Scientist: How does a binder grip a helical surface crowded with arginines and acidic side chains, with only a few nonpolar residues among them? Charges need partners or water, while hydrocarbon needs cover.

Colleague: That is the problem posed by this site on the UPF0178 protein Rsph17025_3122 from Cereibacter sphaeroides. All structures and binding effects discussed here are computed, not measured.

Scientist: The target sequence is: MAELYIDADACPVKAEAERVAVRHGARMYLVSNGGIRPPAHPLVESVFVPEGPDAADKWIADRAGTGDVVVTSDIPLAAKAVAAGALVVKPNGETLTTANIGNALATRDLMADLRSADPFRQGGGRPFSRADRSRFLDALERAMRKAAEAARDAGQDEAGT

The starting minibinder, 78 residues long, is: QRYAFMTRKELFSLLYDLAMESRDIEEYDERFDAFLEEGGGEPAIAKAFGISEDELDSYFIDAWFAKEDEVEARRRAQ

The two are predicted to dock like this:
């Protein structure tokens, strides 16, 4: 069964993610350190983690695996989730996979170095657009379908006769 | 170009047709923007159908998902 994990701190697509999860009948976890309005839908669960630099990352990384989808813009979390077999979709609609995660990590490290050398530089901070929302909805829909297929294939192999 | 006489069911069908004509979500988004522009903008279109802009966005996305469901059904049948 595909489950959806949302790194909910500063996430602009919680409502969009809920829409996709609900249409799939999938459980969705909103993981945050607080300030999230309680969800109304029974498939959506708020998970409160203590404030701290890696608490949400750890909670998600310990649980997400094959057949699951993770929504995050945190590249280190994305790398852990991909390594555990989960699919990762960024809020801007970009999908992260084993094929591209190394490049994403390298780009993130370069941007961190550039910001340290020039603290007034703004990296990757363009406004969230309607096109970004549409792309995210489509990307998440595709990831949920792919994750459900992976979960079925894994369950069939385990149950196999 | 006046949509004041179209039903909400006809709106969905129009958006579904736009989605079916589109290769991807980016092209669908462009066709939707053209539809909005021809009708005087998103607030004007929403008003013409007696819905909120949020409801109009829901029609937009639901029509896309309905098209993707049909495309997936055809793929699995082949």
């Amino acid at each position: 069964m595909a489950e959806l994990y949302i790194d909910a701190d500063a996430c602009p697509v919680k409502a969009e993610a809920e829409r996709v999860a609900v249409r799939h009948g999938a459980r969705m976890y909103l993981v945050s350190n607080g300030g999230i309005r309680p969800p109304a839908h029974p498939l959506v669960e708020s998970v409160f983690v203590p404030e701290g630099p890696d608490a949400a990352d750890k909670w998600i990384a310990d649980r997400a695996g094959t057949g699951d989808v993770v929504v995050t813009s945190d590249i280190p979390l994305a790398a852990k989730a991909v390594a555990a077999g989960a699919l990762v979709v960024k809020p801007n609609g970009e999908t992260l996979t084993t094929a591209n995660i190394g490049n994403a990590l390298a780009t993130r490290d370069l941007m961190a170095d550039l910001r340290s050398a020039d603290p007034f530089r703004q990296g990757g901070g363009r406004p969230f657009s309607r096109a970004d929302r549409s792309r995210f909805l489509d990307a998440l829909e595709r990831a949920m379908r792919k994750a459900a297929e992976a979960a079925r294939d894994a369950g069939q192999d385990e149950a196999g006769t | 170009q006046r949509y004041a006489f179209m039903t909400r069911k006809e709106l969905f069908s129009l958006l579904y047709d736009l989605a079916m004509e589109s290769r991807d979500i980016e092209e669908y988004d462009e066709r939707f923007d053209a539809f909005l522009e021809e009708g005087g903008g998103e607030p004007a279109i929403a008003k013409a159908f007696g819905i909120s802009e949020d409801e109009l966005d829901s029609y937009f996305i639901d029509a896309w998902f309905a098209k993707e469901d049909e495309v997936e059904a055809r793929r699995r049948a082949q």

We compare each variant with the parent, meaning the best design so far. True or false: D69W, in the binder's fourth helix, changes binding very little.

Colleague: False; predicted binding deteriorates sharply. The binder's Asp69 forms salt bridges with target Arg23 and Arg145, though it also lies near the acidic Glu141 there. Tryptophan cannot replace those charge pairs and is much bulkier. Its placement is uncertain, so the contacts cannot tell us whether charge or size matters more.

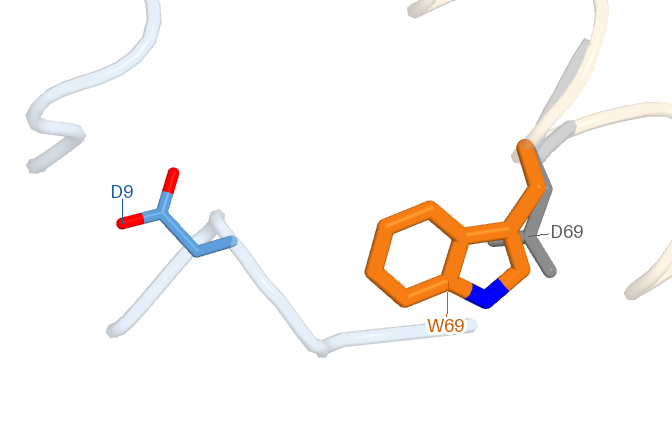
D69W near target Asp9, with the old binder laid onto the new pose, the old side chain gray, the new one orange and target residues blue. The close-ups each come from a single predicted structure, whose polar contacts are dashed; the description keeps to bonds found in a majority of the models.

Scientist: What does F65K, in the same helix, do to the strength of the complex?

Colleague: It is predicted to weaken it greatly. The binder's Phe65 rests against target Arg23, Leu137 and Glu141, whereas the lysine cannot be placed reliably. Even charged residues have hydrocarbon stems, and together with the leucine these probably make a patch that prefers a nonpolar partner.

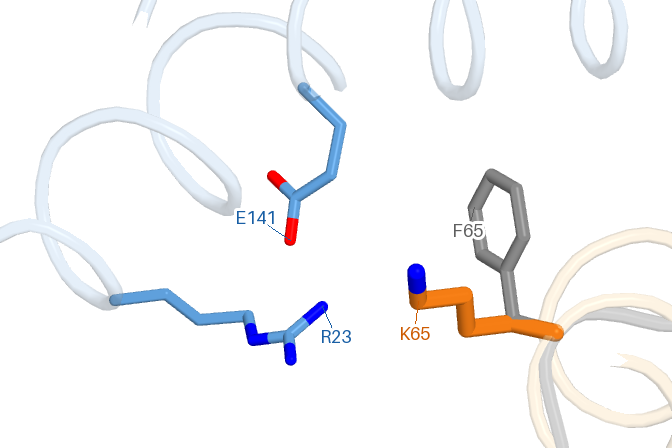
F65K with target Arg23 and Glu141, the old binder overlaid on the new pose.

Scientist: Is it correct to say that I25K, in the binder's second helix, outperforms the parent?

Colleague: No; it is expected to underperform by a wide margin. The binder's Ile25 lies against target Ser134 and Asp138. Lysine might seem a natural partner for that aspartate, but no dependable arrangement emerges. Losing the compact, branched isoleucine may be the cost.

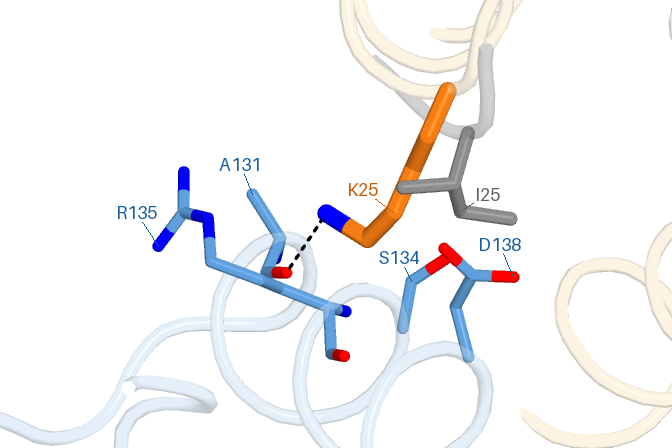
I25K with target Ala131, Ser134, Arg135 and Asp138.

Scientist: Does D57K, in the fourth helix, show enhanced affinity over the parent?

Colleague: No, predicted affinity is much diminished. The binder's Asp57 pairs with target Arg130. Lysine forms a salt bridge with target Glu16 instead, but brings its positive charge close to target Arg133. That repulsion and the lost pairing plausibly outweigh the new bridge, even though several like-charge encounters elsewhere disappear.

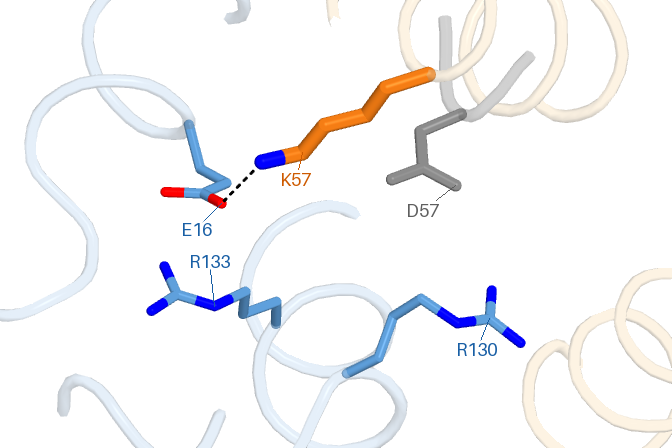
D57K with target Glu16, Arg130 and Arg133.

Scientist: Could I25N weaken the interaction?

Colleague: Yes, the prediction is that it does. Asparagine still touches target Ser134 and Asp138, and adds a hydrogen bond to the serine's backbone. Some contacts form elsewhere, but binder Ser58 loses a hydrogen bond to target Arg19, and binder Trp64 lets go of target Asp138. An amide must shed water to enter an interface, and its new bond may not repay that cost.

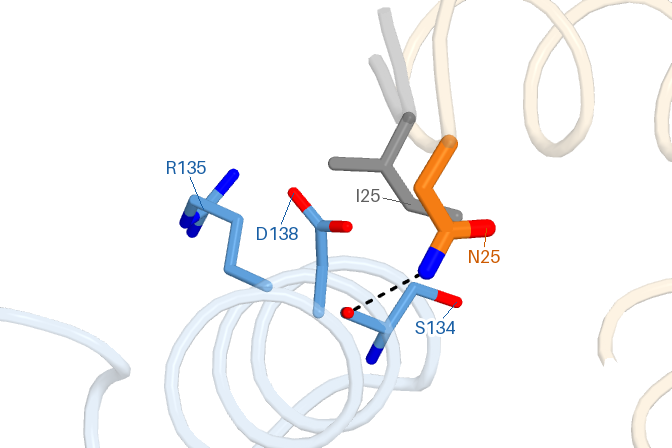
I25N with target Ser134, Arg135 and Asp138.

Scientist: Evaluate how F65H affects the binder.

Colleague: It probably falls far below the parent, which is still the starting design. Histidine keeps a ring, but finds no well-defined position to replace phenylalanine's packing against target Arg23, Leu137 and Glu141. Aromaticity alone seems insufficient, perhaps because this ring is too polar.

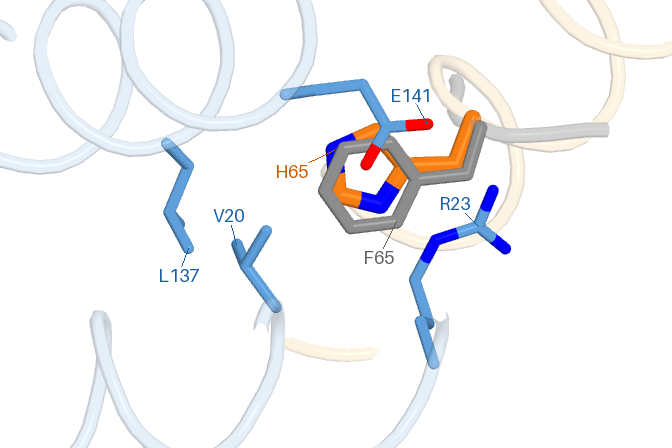
F65H with target Val20, Arg23, Leu137 and Glu141.

Scientist: True or false: D57W changes binding very little.

Colleague: False; predicted binding improves, and this variant becomes the parent. The aspartate's salt bridge gives way to an indole that lies against target Arg130, Arg133 and Leu137 and hydrogen-bonds to target Glu16. Lysine also reached that glutamate, but tryptophan is neutral and broad, which probably suits the neighbouring arginines. The gain comes despite binder Trp64 losing contact with target Asp138, and binder Glu68 losing its bridge to target Arg142.

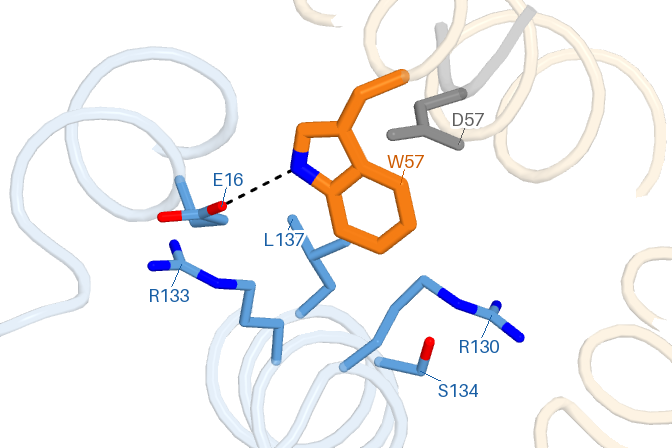
D57W with target Glu16, Arg130, Arg133, Ser134 and Leu137.

Scientist: With Trp57 now in the binder, what does I25N do to the strength of the complex?

Colleague: It weakens the modelled complex again. Isoleucine covers target Ser134 and Asp138, while asparagine hydrogen-bonds to the serine and keeps its packing only against the aspartate. Among other shifts, binder Trp57 loses its hydrogen bond to target Glu16. The same result in two backgrounds suggests that nonpolar packing is worth more here than a hydrogen bond.

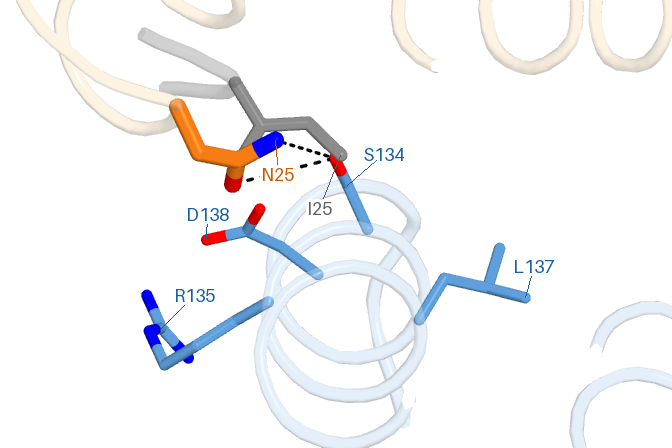
I25N with target Ser134, Arg135, Leu137 and Asp138.

Scientist: Is it correct to say that F65L outperforms the parent?

Colleague: Yes; it is predicted to bind better, and it is carried forward. Leucine touches the same target residues as phenylalanine does in this parent: Val20, Arg23, Leu137 and Glu141. Nearby, binder Ile61, Trp64 and Glu68 gain packing against target Glu16, Leu137 and Glu141, respectively, although binder Trp57 and Ser58 each give up an interaction. A smaller side chain that remains nonpolar may let the helix settle more snugly.

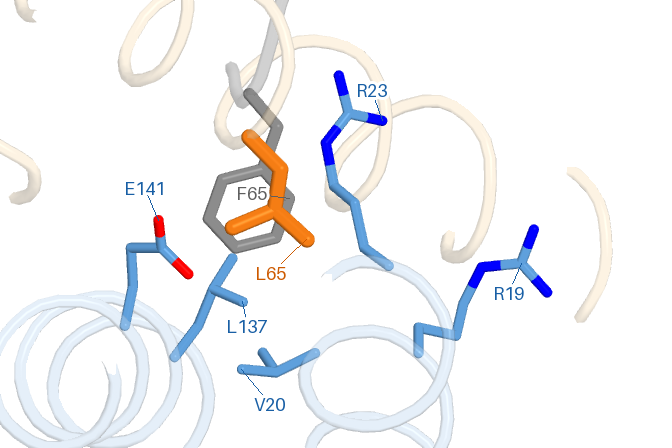
F65L with target Arg19, Val20, Arg23, Leu137 and Glu141.

Scientist: Does S58V, also in the fourth helix, show enhanced affinity?

Colleague: Yes, computed affinity is slightly enhanced, so valine joins the parent. Binder Ser58 now touches target Arg19 without its earlier side-chain hydrogen bond. Valine keeps the contact, and binder Leu65 also reaches that arginine, while the second helix loses some packing. With the hydroxyl no longer bonded there, hydrocarbon may be a modestly better neighbour for the arginine's stem.

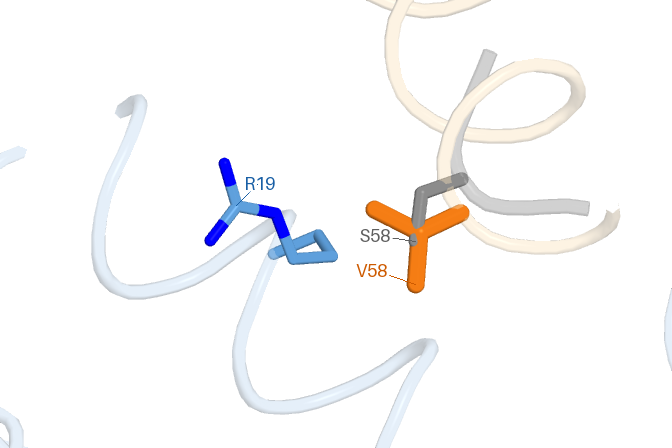
S58V with target Arg19.

Scientist: Could L36Y, in the second helix, weaken the interaction?

Colleague: Yes, it is expected to, so leucine stays. Binder Leu36 only grazes target Arg130, and the larger tyrosine makes no lasting contact with the target. Binder Asp29 loses its hydrogen bond to target Ser134, but some packing is gained nearby, so the contacts do not clearly explain the decline.

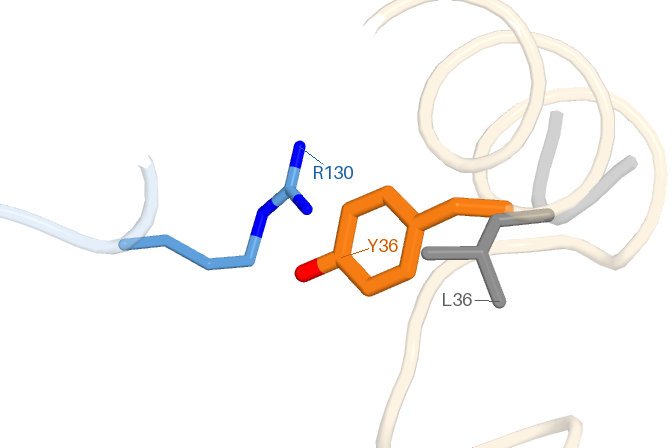
L36Y with target Arg130.

Scientist: Evaluate D69K against the parent.

Colleague: It probably matches the parent, and it is not kept. Lysine still leans on target Arg23 but gives up the aspartate's salt bridges, along with its repulsion from target Glu141. Meanwhile, binder Glu68 pairs with target Arg145, and binder Glu72 with target Arg23. These neighbours appear to compensate. That hints that tryptophan's trouble here involved more than lost charge, though its parent was different.

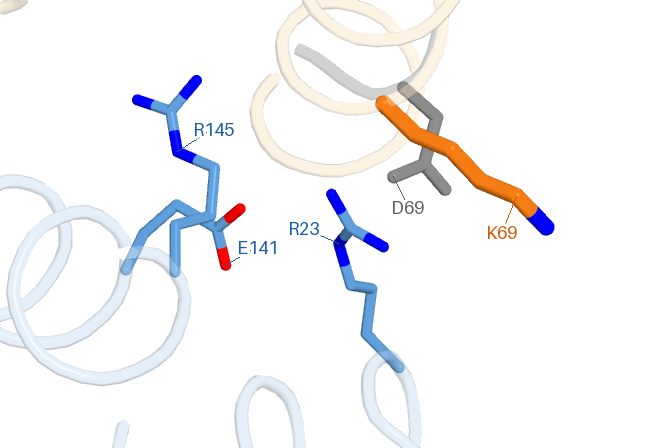
D69K with target Arg23, Glu141 and Arg145.

Scientist: True or false: D33Q, in the second helix, changes binding very little.

Colleague: True, according to the prediction, and the parent stays unchanged. Binder Asp33 forms a salt bridge with target Arg130, whereas glutamine has no persistent partner on the target. Binder Asp29 also pairs with that arginine, which may make the lost bridge dispensable.

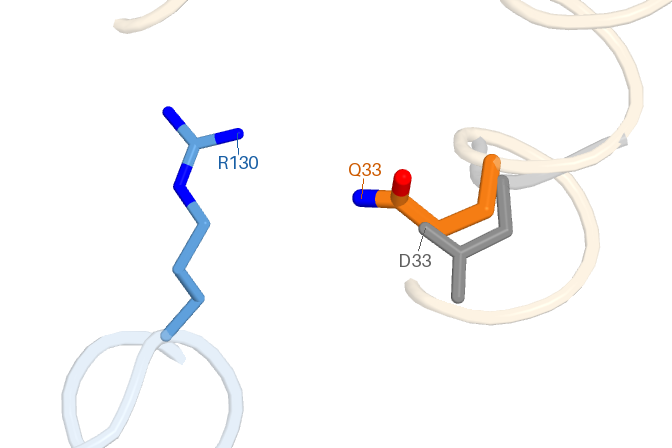
D33Q with target Arg130.

Scientist: What does L65Y do to the strength of the complex?

Colleague: It is predicted to weaken it severely. Tyrosine keeps contact with target Arg23, Leu137 and Glu141 and hydrogen-bonds to the backbone of that leucine, but no longer touches target Arg19 or Val20. Although packing is gained elsewhere, binder Val58 leaves target Arg19, and binder Trp57 and Ile61 lose interactions with target Glu16. Since phenylalanine was tolerated earlier, the added hydroxyl may be what shifts the binder away from that target helix.

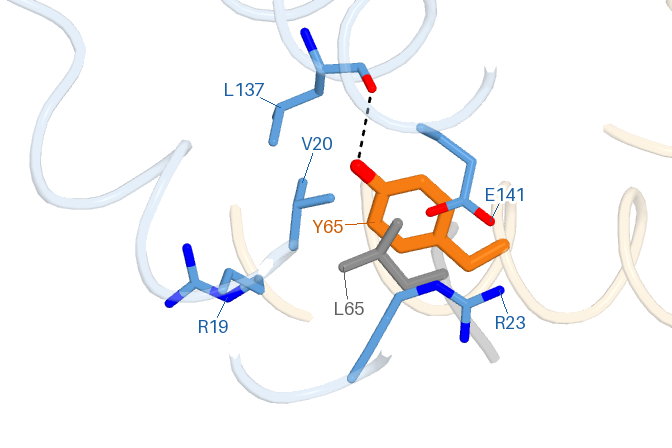
L65Y with target Arg19, Val20, Arg23, Leu137 and Glu141.

Scientist: Which design comes out best overall?

Colleague: The D57W/S58V/F65L variant, which is predicted to bind far better than the starting design and has a confidently modelled interface.

Its sequence is: QRYAFMTRKELFSLLYDLAMESRDIEEYDERFDAFLEEGGGEPAIAKAFGISEDELWVYFIDAWLAKEDEVEARRRAQ

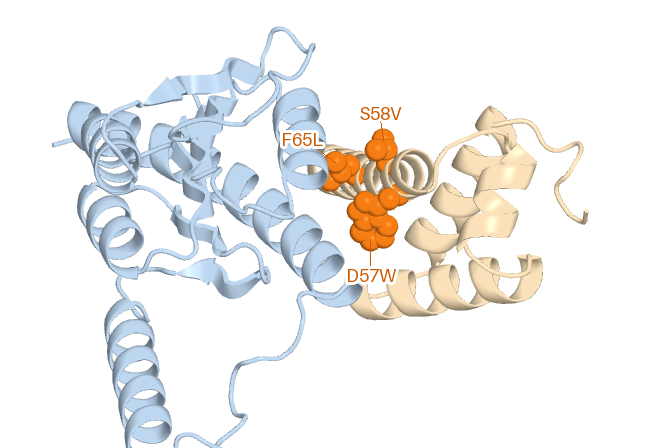
The whole final complex, with the target pale blue, the binder pale orange and the D57W/S58V/F65L side chains as orange spheres.

Scientist: So what does this target want from a binder?

Colleague: The predictions favor nonpolar packing amid the target's charges, mainly along the binder's fourth helix. They prefer tryptophan at binder position 57, against target Glu16, Arg130 and Arg133, and leucine at 65, on the patch around target Val20 and Leu137. Valine at 58 adds a little. On the second helix, isoleucine at 25 is preferred over lysine or asparagine. Binder Ile61 and Trp64 add packing, and binder Asp29 and Asp62 pair with target arginines, though no variant tests these positions.

The salt bridges from binder positions 33 and 69 look individually replaceable, probably because other acidic residues are nearby. The predictions argue against lysine at 57, tyrosine at 36, tryptophan at 69, and side chains carrying a charge or polar group at 25 or 65, even when they offer a new hydrogen bond.